Researcher: The binder covers a helix of its target, a bacterial YdhG-like domain-containing protein, along with the loop and strand that follow.

Target: MKEETIETYIQKFPENIQEILKRVREIILSCNTELEETIKYGIPTFILHGNLVHFAAYKKHLGFYPDPSGVEAFKDKLEGYTISKGGIQFLYTESIPYDLIAEITLFRVKENIEKAQKKSV

Starting nanobody: QVQLVESGGGLVQPGGSLRLSCAASGFTVSTYNMGWFRQDPGKEREFVAALLGISGETAYADSVKGRFTISRDNAKNTLYLQMNNPKPEDTAVYYCARISYLSTKSGLAKVDYWGQGTQVTVSS

Structure prediction before any mutation:
Amino acid sequence: MKEETIETYIQKFPENIQEILKRVREIILSCNTELEETIKYGIPTFILHGNLVHFAAYKKHLGFYPDPSGVEAFKDKLEGYTISKGGIQFLYTESIPYDLIAEITLFRVKENIEKAQKKSV
Amino acid sequence: QVQLVESGGGLVQPGGSLRLSCAASGFTVSTYNMGWFRQDPGKEREFVAALLGISGETAYADSVKGRFTISRDNAKNTLYLQMNNPKPEDTAVYYCARISYLSTKSGLAKVDYWGQGTQVTVSS
Repeated sequence: MKEETIETYIQKFPENIQEILKRVREIILSCNTELEETIKYGIPTFILHGNLVHFAAYKKHLGFYPDPSGVEAFKDKLEGYTISKGGIQFLYTESIPYDLIAEITLFRVKENIEKAQKKSV
Repeated sequence: QVQLVESGGGLVQPGGSLRLSCAASGFTVSTYNMGWFRQDPGKEREFVAALLGISGETAYADSVKGRFTISRDNAKNTLYLQMNNPKPEDTAVYYCARISYLSTKSGLAKVDYWGQGTQVTVSS
């Protein structure tokens, strides 16, 4: 019936959360000129030679999903955040660490590009 | 409050070059996608160049590749467009822009904020 986009996904939330989600989307897209965006698993998903990162909005936190490699690579900088194997929670009541989101996304960009280059050899 | 102020436009002579500047305030240029667009009278604004804030990657319209260079000075929070070997068809009003969405594959761009524009005239 309807195709969900990242834009329509964001529109479902209160205005203050929409501002955060729009900024996260912009930061992720600013990490590489060839990123594609879509909805997978019901959440914003970014593609570069496969899944790159996802994010989702919850009642009290932003979930950021850079895959297990992204979480592991940045575990020292993630002290103080709630983390899982492949995801990180950022509370809306605290400053969203946009610089950290950018760093992790850049890492994943490099990882996916290198993986795609090895397959072509 | 976001502001983009262009400067450096004017008349450019054969064999010359021109550098446009865009002083930004109210945000940090290096964390946003920034670009230059241009407009002929009666036409839509057309994409000229973009600089991705995070990756530092650049993209150019085919008509300006190899002649124009987009860059930034983070200490001055300023975006530049270096216009070398300009042609009469480059005559236009040039706008600085903060880009909220750019897909070079689809050719789509959405702009949050525009500057007021600066006229560039290339004499023959």

Modeller: Numbering is sequential along each chain. The structures and outcomes all come from prediction, so they are informed guesses rather than measurements.

Researcher: Binder S100, in CDR3, only grazes target E26. What does S100→K do?

Modeller: Predicted affinity decreases. The variant has no reliable pose, so contacts cannot explain why a positive charge near a glutamate fares poorly.

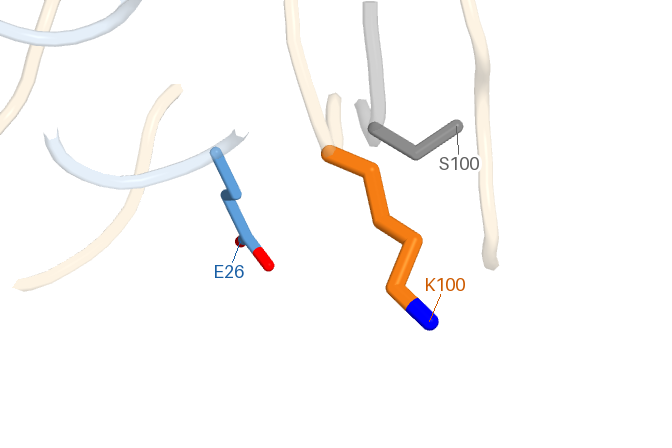
S100→K beside target E26, with the old side chain gray, the new one orange and target residues blue. In every panel, a dashed line is a polar contact in that particular model; some don't hold up in repeat predictions, and the text doesn't count them.

Researcher: In CDR2, L52 rests against target S30, N32 and T33. What about L52→S?

Modeller: It is predicted to bind far worse, with no dependable placement. Serine probably lacks the nonpolar bulk to cover this patch.

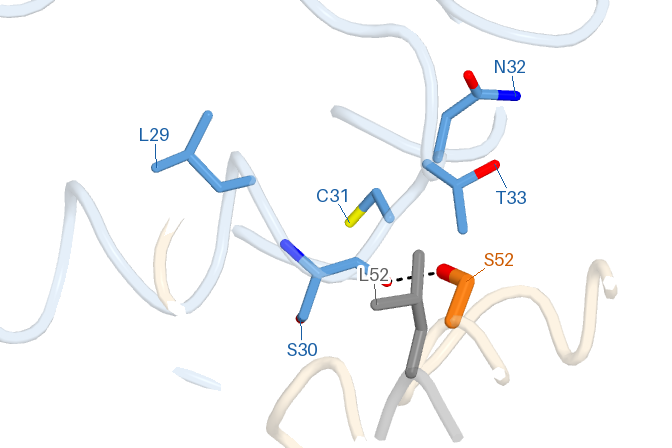
L52→S with target L29 through T33.

Researcher: And S100→R, replacing the serine that grazes target E26?

Modeller: Predicted affinity increases greatly, making this the current lead. Arginine lies against target E26 and forms a salt bridge with it. The pose shifts, bringing binder A59 onto target T33 while binder T31 and Y32 give up contacts with target R23. Given the lysine result, charge alone seems insufficient; arginine's reach and broad, hydrogen-bonding tip may matter.

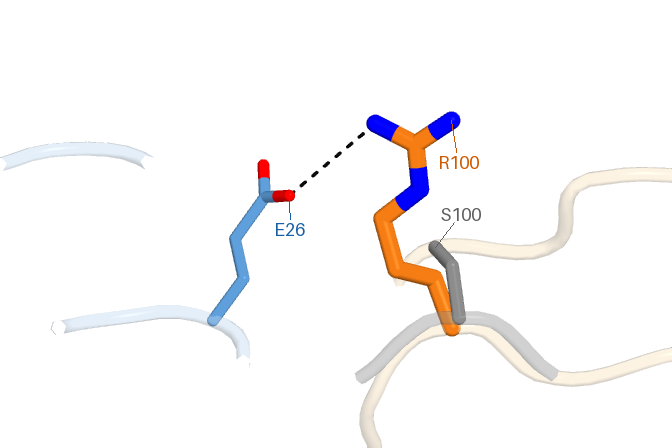
S100→R near target E26, with the old binder laid onto the new pose.

Researcher: S106, in CDR3, hydrogen-bonds to the backbone of target E37. How does S106→L compare with the current lead?

Modeller: It is computed to be strongly unfavorable, and no trustworthy pose emerges. Leucine has no hydroxyl to offer that backbone, and may also crowd the strand.

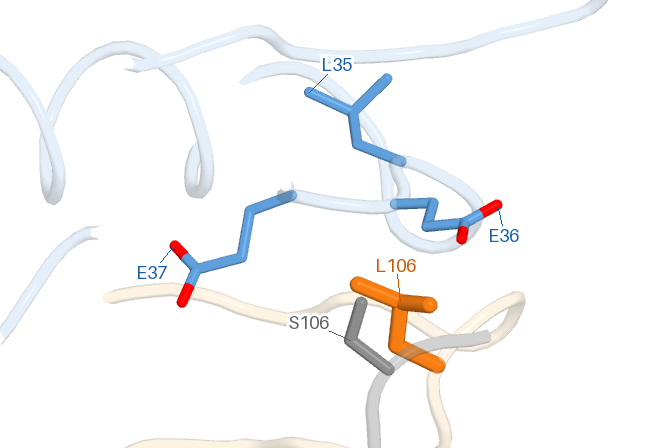
L106 from the S106→L variant, laid onto the earlier pose, with target L35, E36 and E37.

Researcher: L52 now sits against target N32 and T33. What happens with L52→F?

Modeller: The modelled interface deteriorates sharply. Phenylalanine keeps those neighbours and adds target S30 and C31, so touching more is no guarantee of improvement. Taken with serine, this suggests a space suited to leucine's size and shape.

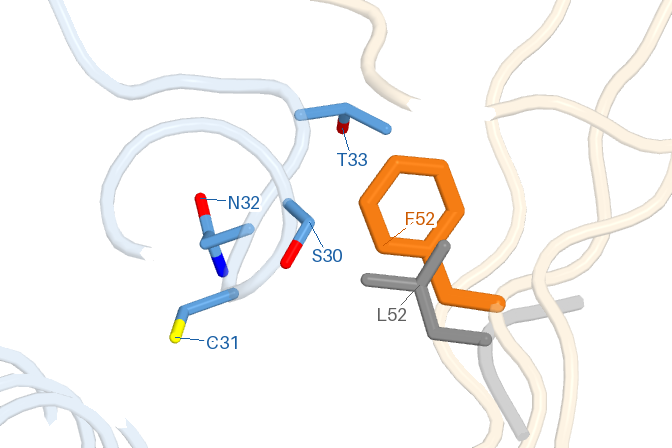
L52→F with target S30 through T33.

Researcher: K110, in CDR3, forms a salt bridge with target E26 in the current lead. What about K110→H?

Modeller: That substitution is predicted to be very harmful. Histidine makes no lasting target contact, and binder Y101 also comes away from target E26. Being shorter and mostly neutral, histidine is probably a poor partner for this acidic surface.

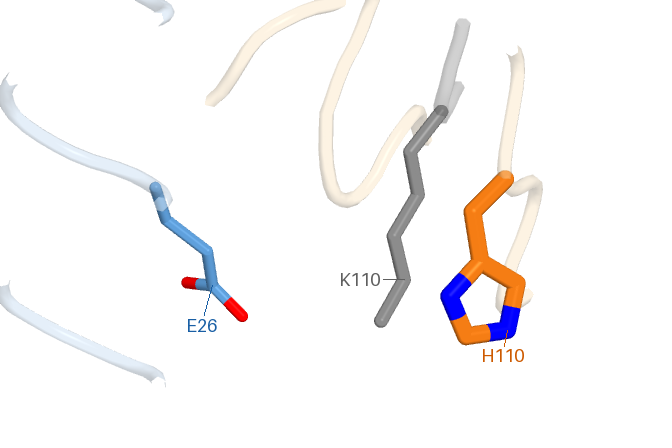
K110→H near target E26.

Researcher: G53, in CDR2, has no consistent contact with the target. How does G53→F fare?

Modeller: The modelled interface improves, so this becomes the current lead, retaining R100. The ring settles on target S30, as does binder L52, and binder I54 reaches target I27, though some hydrogen bonds to target T33 disappear. The ring plausibly covers helix surface that glycine leaves bare.

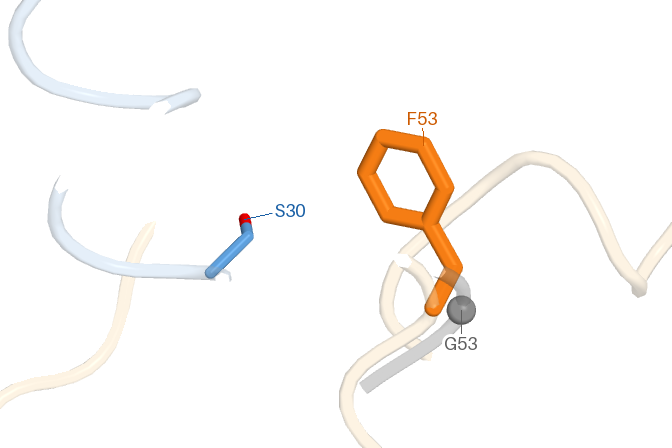
G53→F near target S30, with the old binder laid onto the new pose.

Researcher: With F53 lying on target S30, what does the step F53→I bring?

Modeller: It is predicted to bind much worse. Isoleucine fails to stay in touch with the target, and binder E57 stops packing against target N32. Being hydrophobic is apparently not enough: a flat ring seems to reach the helix where a shorter, branched chain cannot.

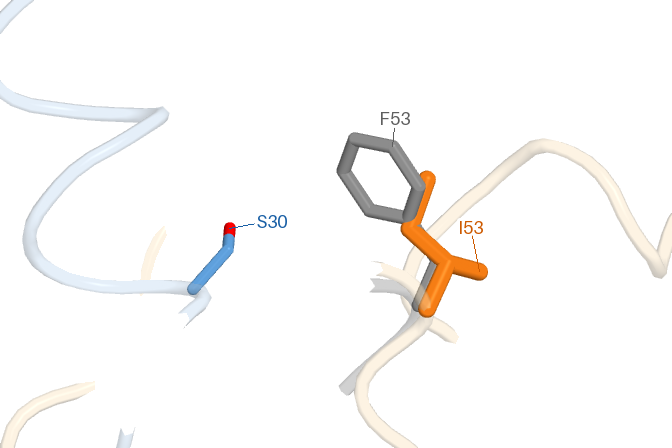
F53→I near target S30.

Researcher: S55, in CDR2, hydrogen-bonds to the backbone of target S30 through both its backbone and side chain, and touches target C31. And S55→N?

Modeller: Predicted affinity decreases steeply. Asparagine bonds to the backbone of target C31 and touches target L106, but the bonds to S30 are gone. A small serine probably lets this loop sit close against the helix end.

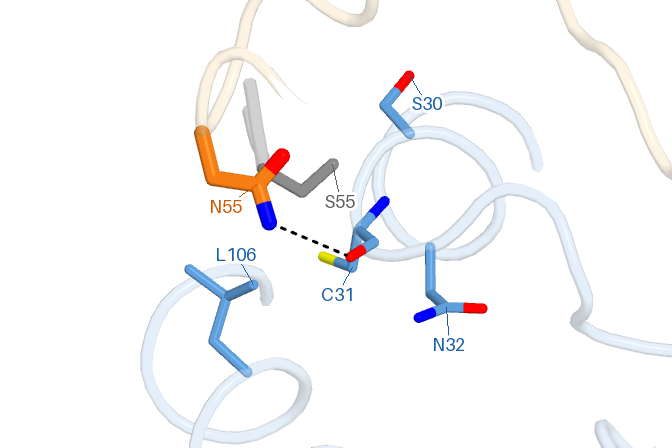
S55→N with target S30, C31, N32 and L106.

Researcher: L108, in CDR3, leans on target E37. What follows from L108→A?

Modeller: This is computed to be unfavorable. Alanine loses the contact, and binder S106 loses its bond to the E37 backbone. Leucine may help hold CDR3 against the strand, since even a glutamate offers a nonpolar stem to lean on.

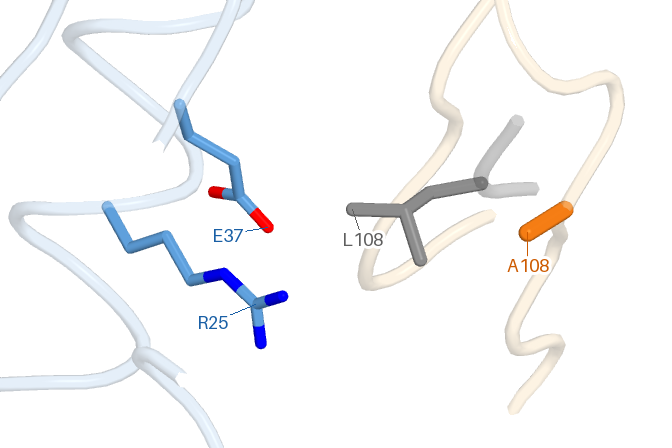
L108→A with target R25 and E37.

Researcher: I54, in CDR2, nestles among target I27, S30, C31, A102 and L106. What about I54→F?

Modeller: The modelled interface deteriorates badly. The ring keeps these neighbours except C31, but binder F53 leaves target S30, and binder S55 loses its backbone-to-backbone bond there. This mostly hydrophobic hollow may be too tight for a ring, which would displace the loop.

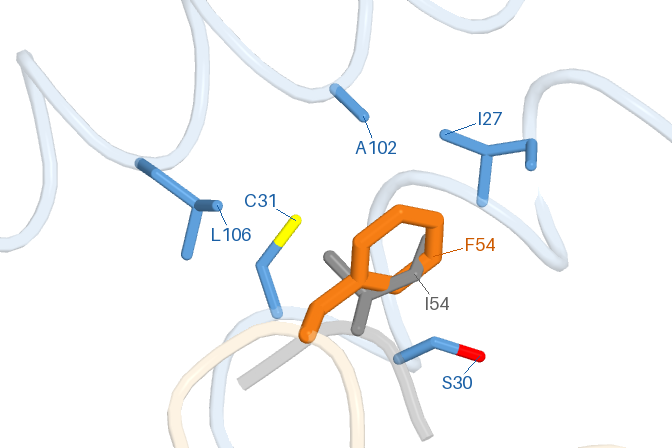
I54→F with target I27, S30, C31, A102 and L106.

Researcher: Y101, in CDR3, spreads across target R25, E26 and L29. How does Y101→M do?

Modeller: It is predicted to bind worse. Methionine retains only target L29, and binder R100 no longer packs against target E26. A broad ring likely covers this helix face better than a narrow, flexible chain.

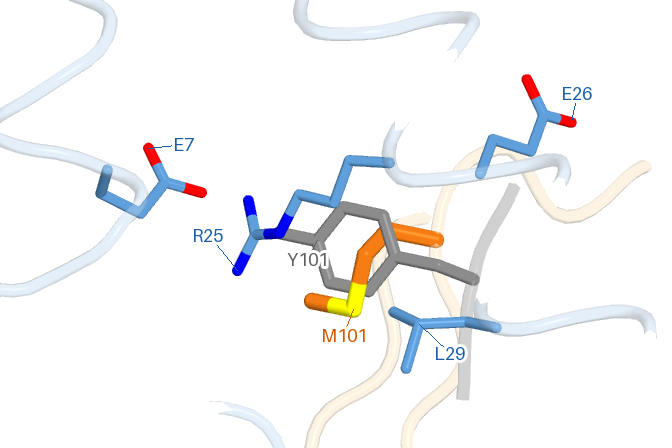
Y101→M with target E7, R25, E26 and L29.

Researcher: Back at I54, in the hollow lined by target I27, S30, C31, A102 and L106, what does I54→T do?

Modeller: It is predicted to be harmless, about level with the current lead, which keeps isoleucine. Threonine loses target I27 and A102 but hydrogen-bonds to S30, perhaps compensating. Both residues branch close to the backbone, so compact shape may count for more than hydrophobicity.

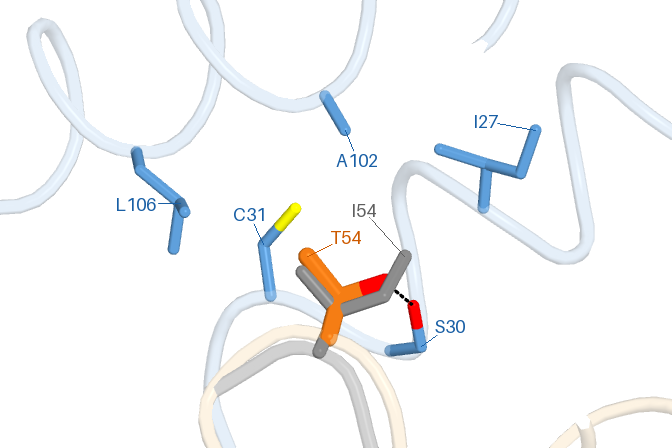
I54→T with target I27, S30, C31, A102 and L106.

Researcher: And Y101→R, replacing the ring over target R25, E26 and L29?

Modeller: Predicted affinity decreases. Arginine touches the same residues but brings a positive charge close to target R25, and binder L108 leaves target E37. Repulsion may contribute, though neutral methionine also falls short, pointing to the value of the ring itself.

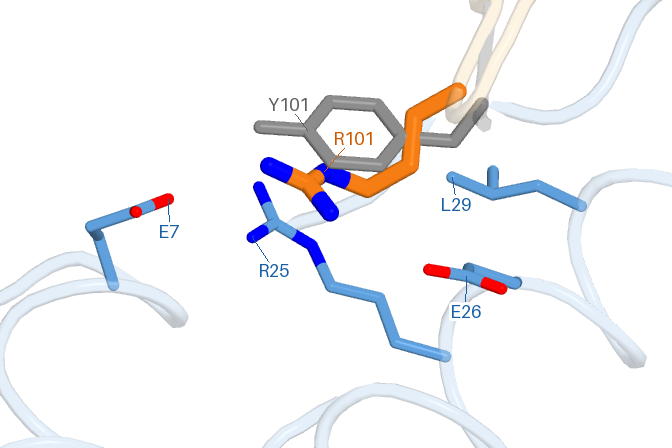
Y101→R with target E7, R25, E26 and L29.

Researcher: S55 bonds to the backbone of target S30 and touches target C31. What about S55→Y?

Modeller: The substitution is predicted to be severely harmful, leaving no credible pose. As with asparagine, a larger side chain probably prevents the close approach that serine allows.

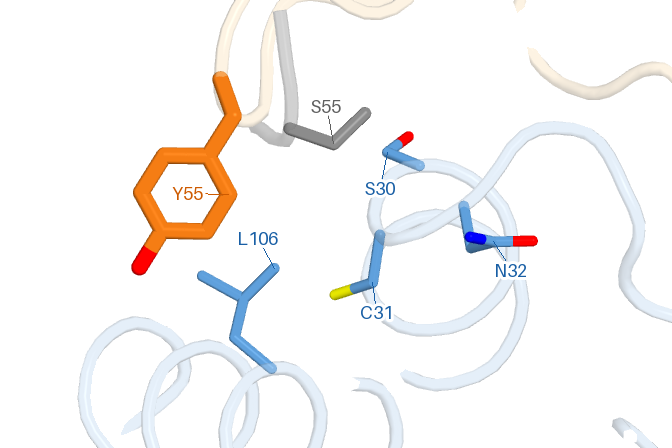
Y55 from the S55→Y variant, laid onto the earlier pose, with target S30, C31, N32 and L106.

Researcher: Which design is best overall?

Modeller: The one carrying S100→R + G53→F. It is predicted to bind far better than the start, and its modelled interface is confident.

Final nanobody: QVQLVESGGGLVQPGGSLRLSCAASGFTVSTYNMGWFRQDPGKEREFVAALLFISGETAYADSVKGRFTISRDNAKNTLYLQMNNPKPEDTAVYYCARIRYLSTKSGLAKVDYWGQGTQVTVSS

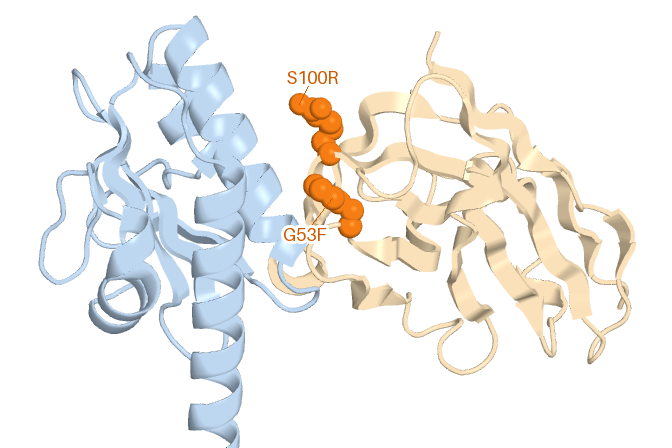
The final complex, with the target pale blue, the binder pale orange and side chains that differ from the start as orange spheres.

Researcher: So what does this target want from a binder?

Modeller: The predictions favor a closely fitted CDR2 around target S30: leucine at 52, an aromatic ring at 53, compact isoleucine or threonine at 54, and a small serine at 55 for backbone hydrogen bonding.

In CDR3, they favor arginine at 100 paired with target E26, tyrosine at 101 across the helix, and serine at 106 and leucine at 108 against target E37. Lysine at 110 is preferred over histidine, although its salt bridge is absent from the final model. Binder N33, E57, A59, S103 and K105 also make contacts, but their preferences are untested.

The predictions argue against added bulk at binder positions 52, 54, 55 and 106, smaller side chains at 52, 53 and 108, giving up the ring at 101, and treating lysine as equivalent to arginine at 100.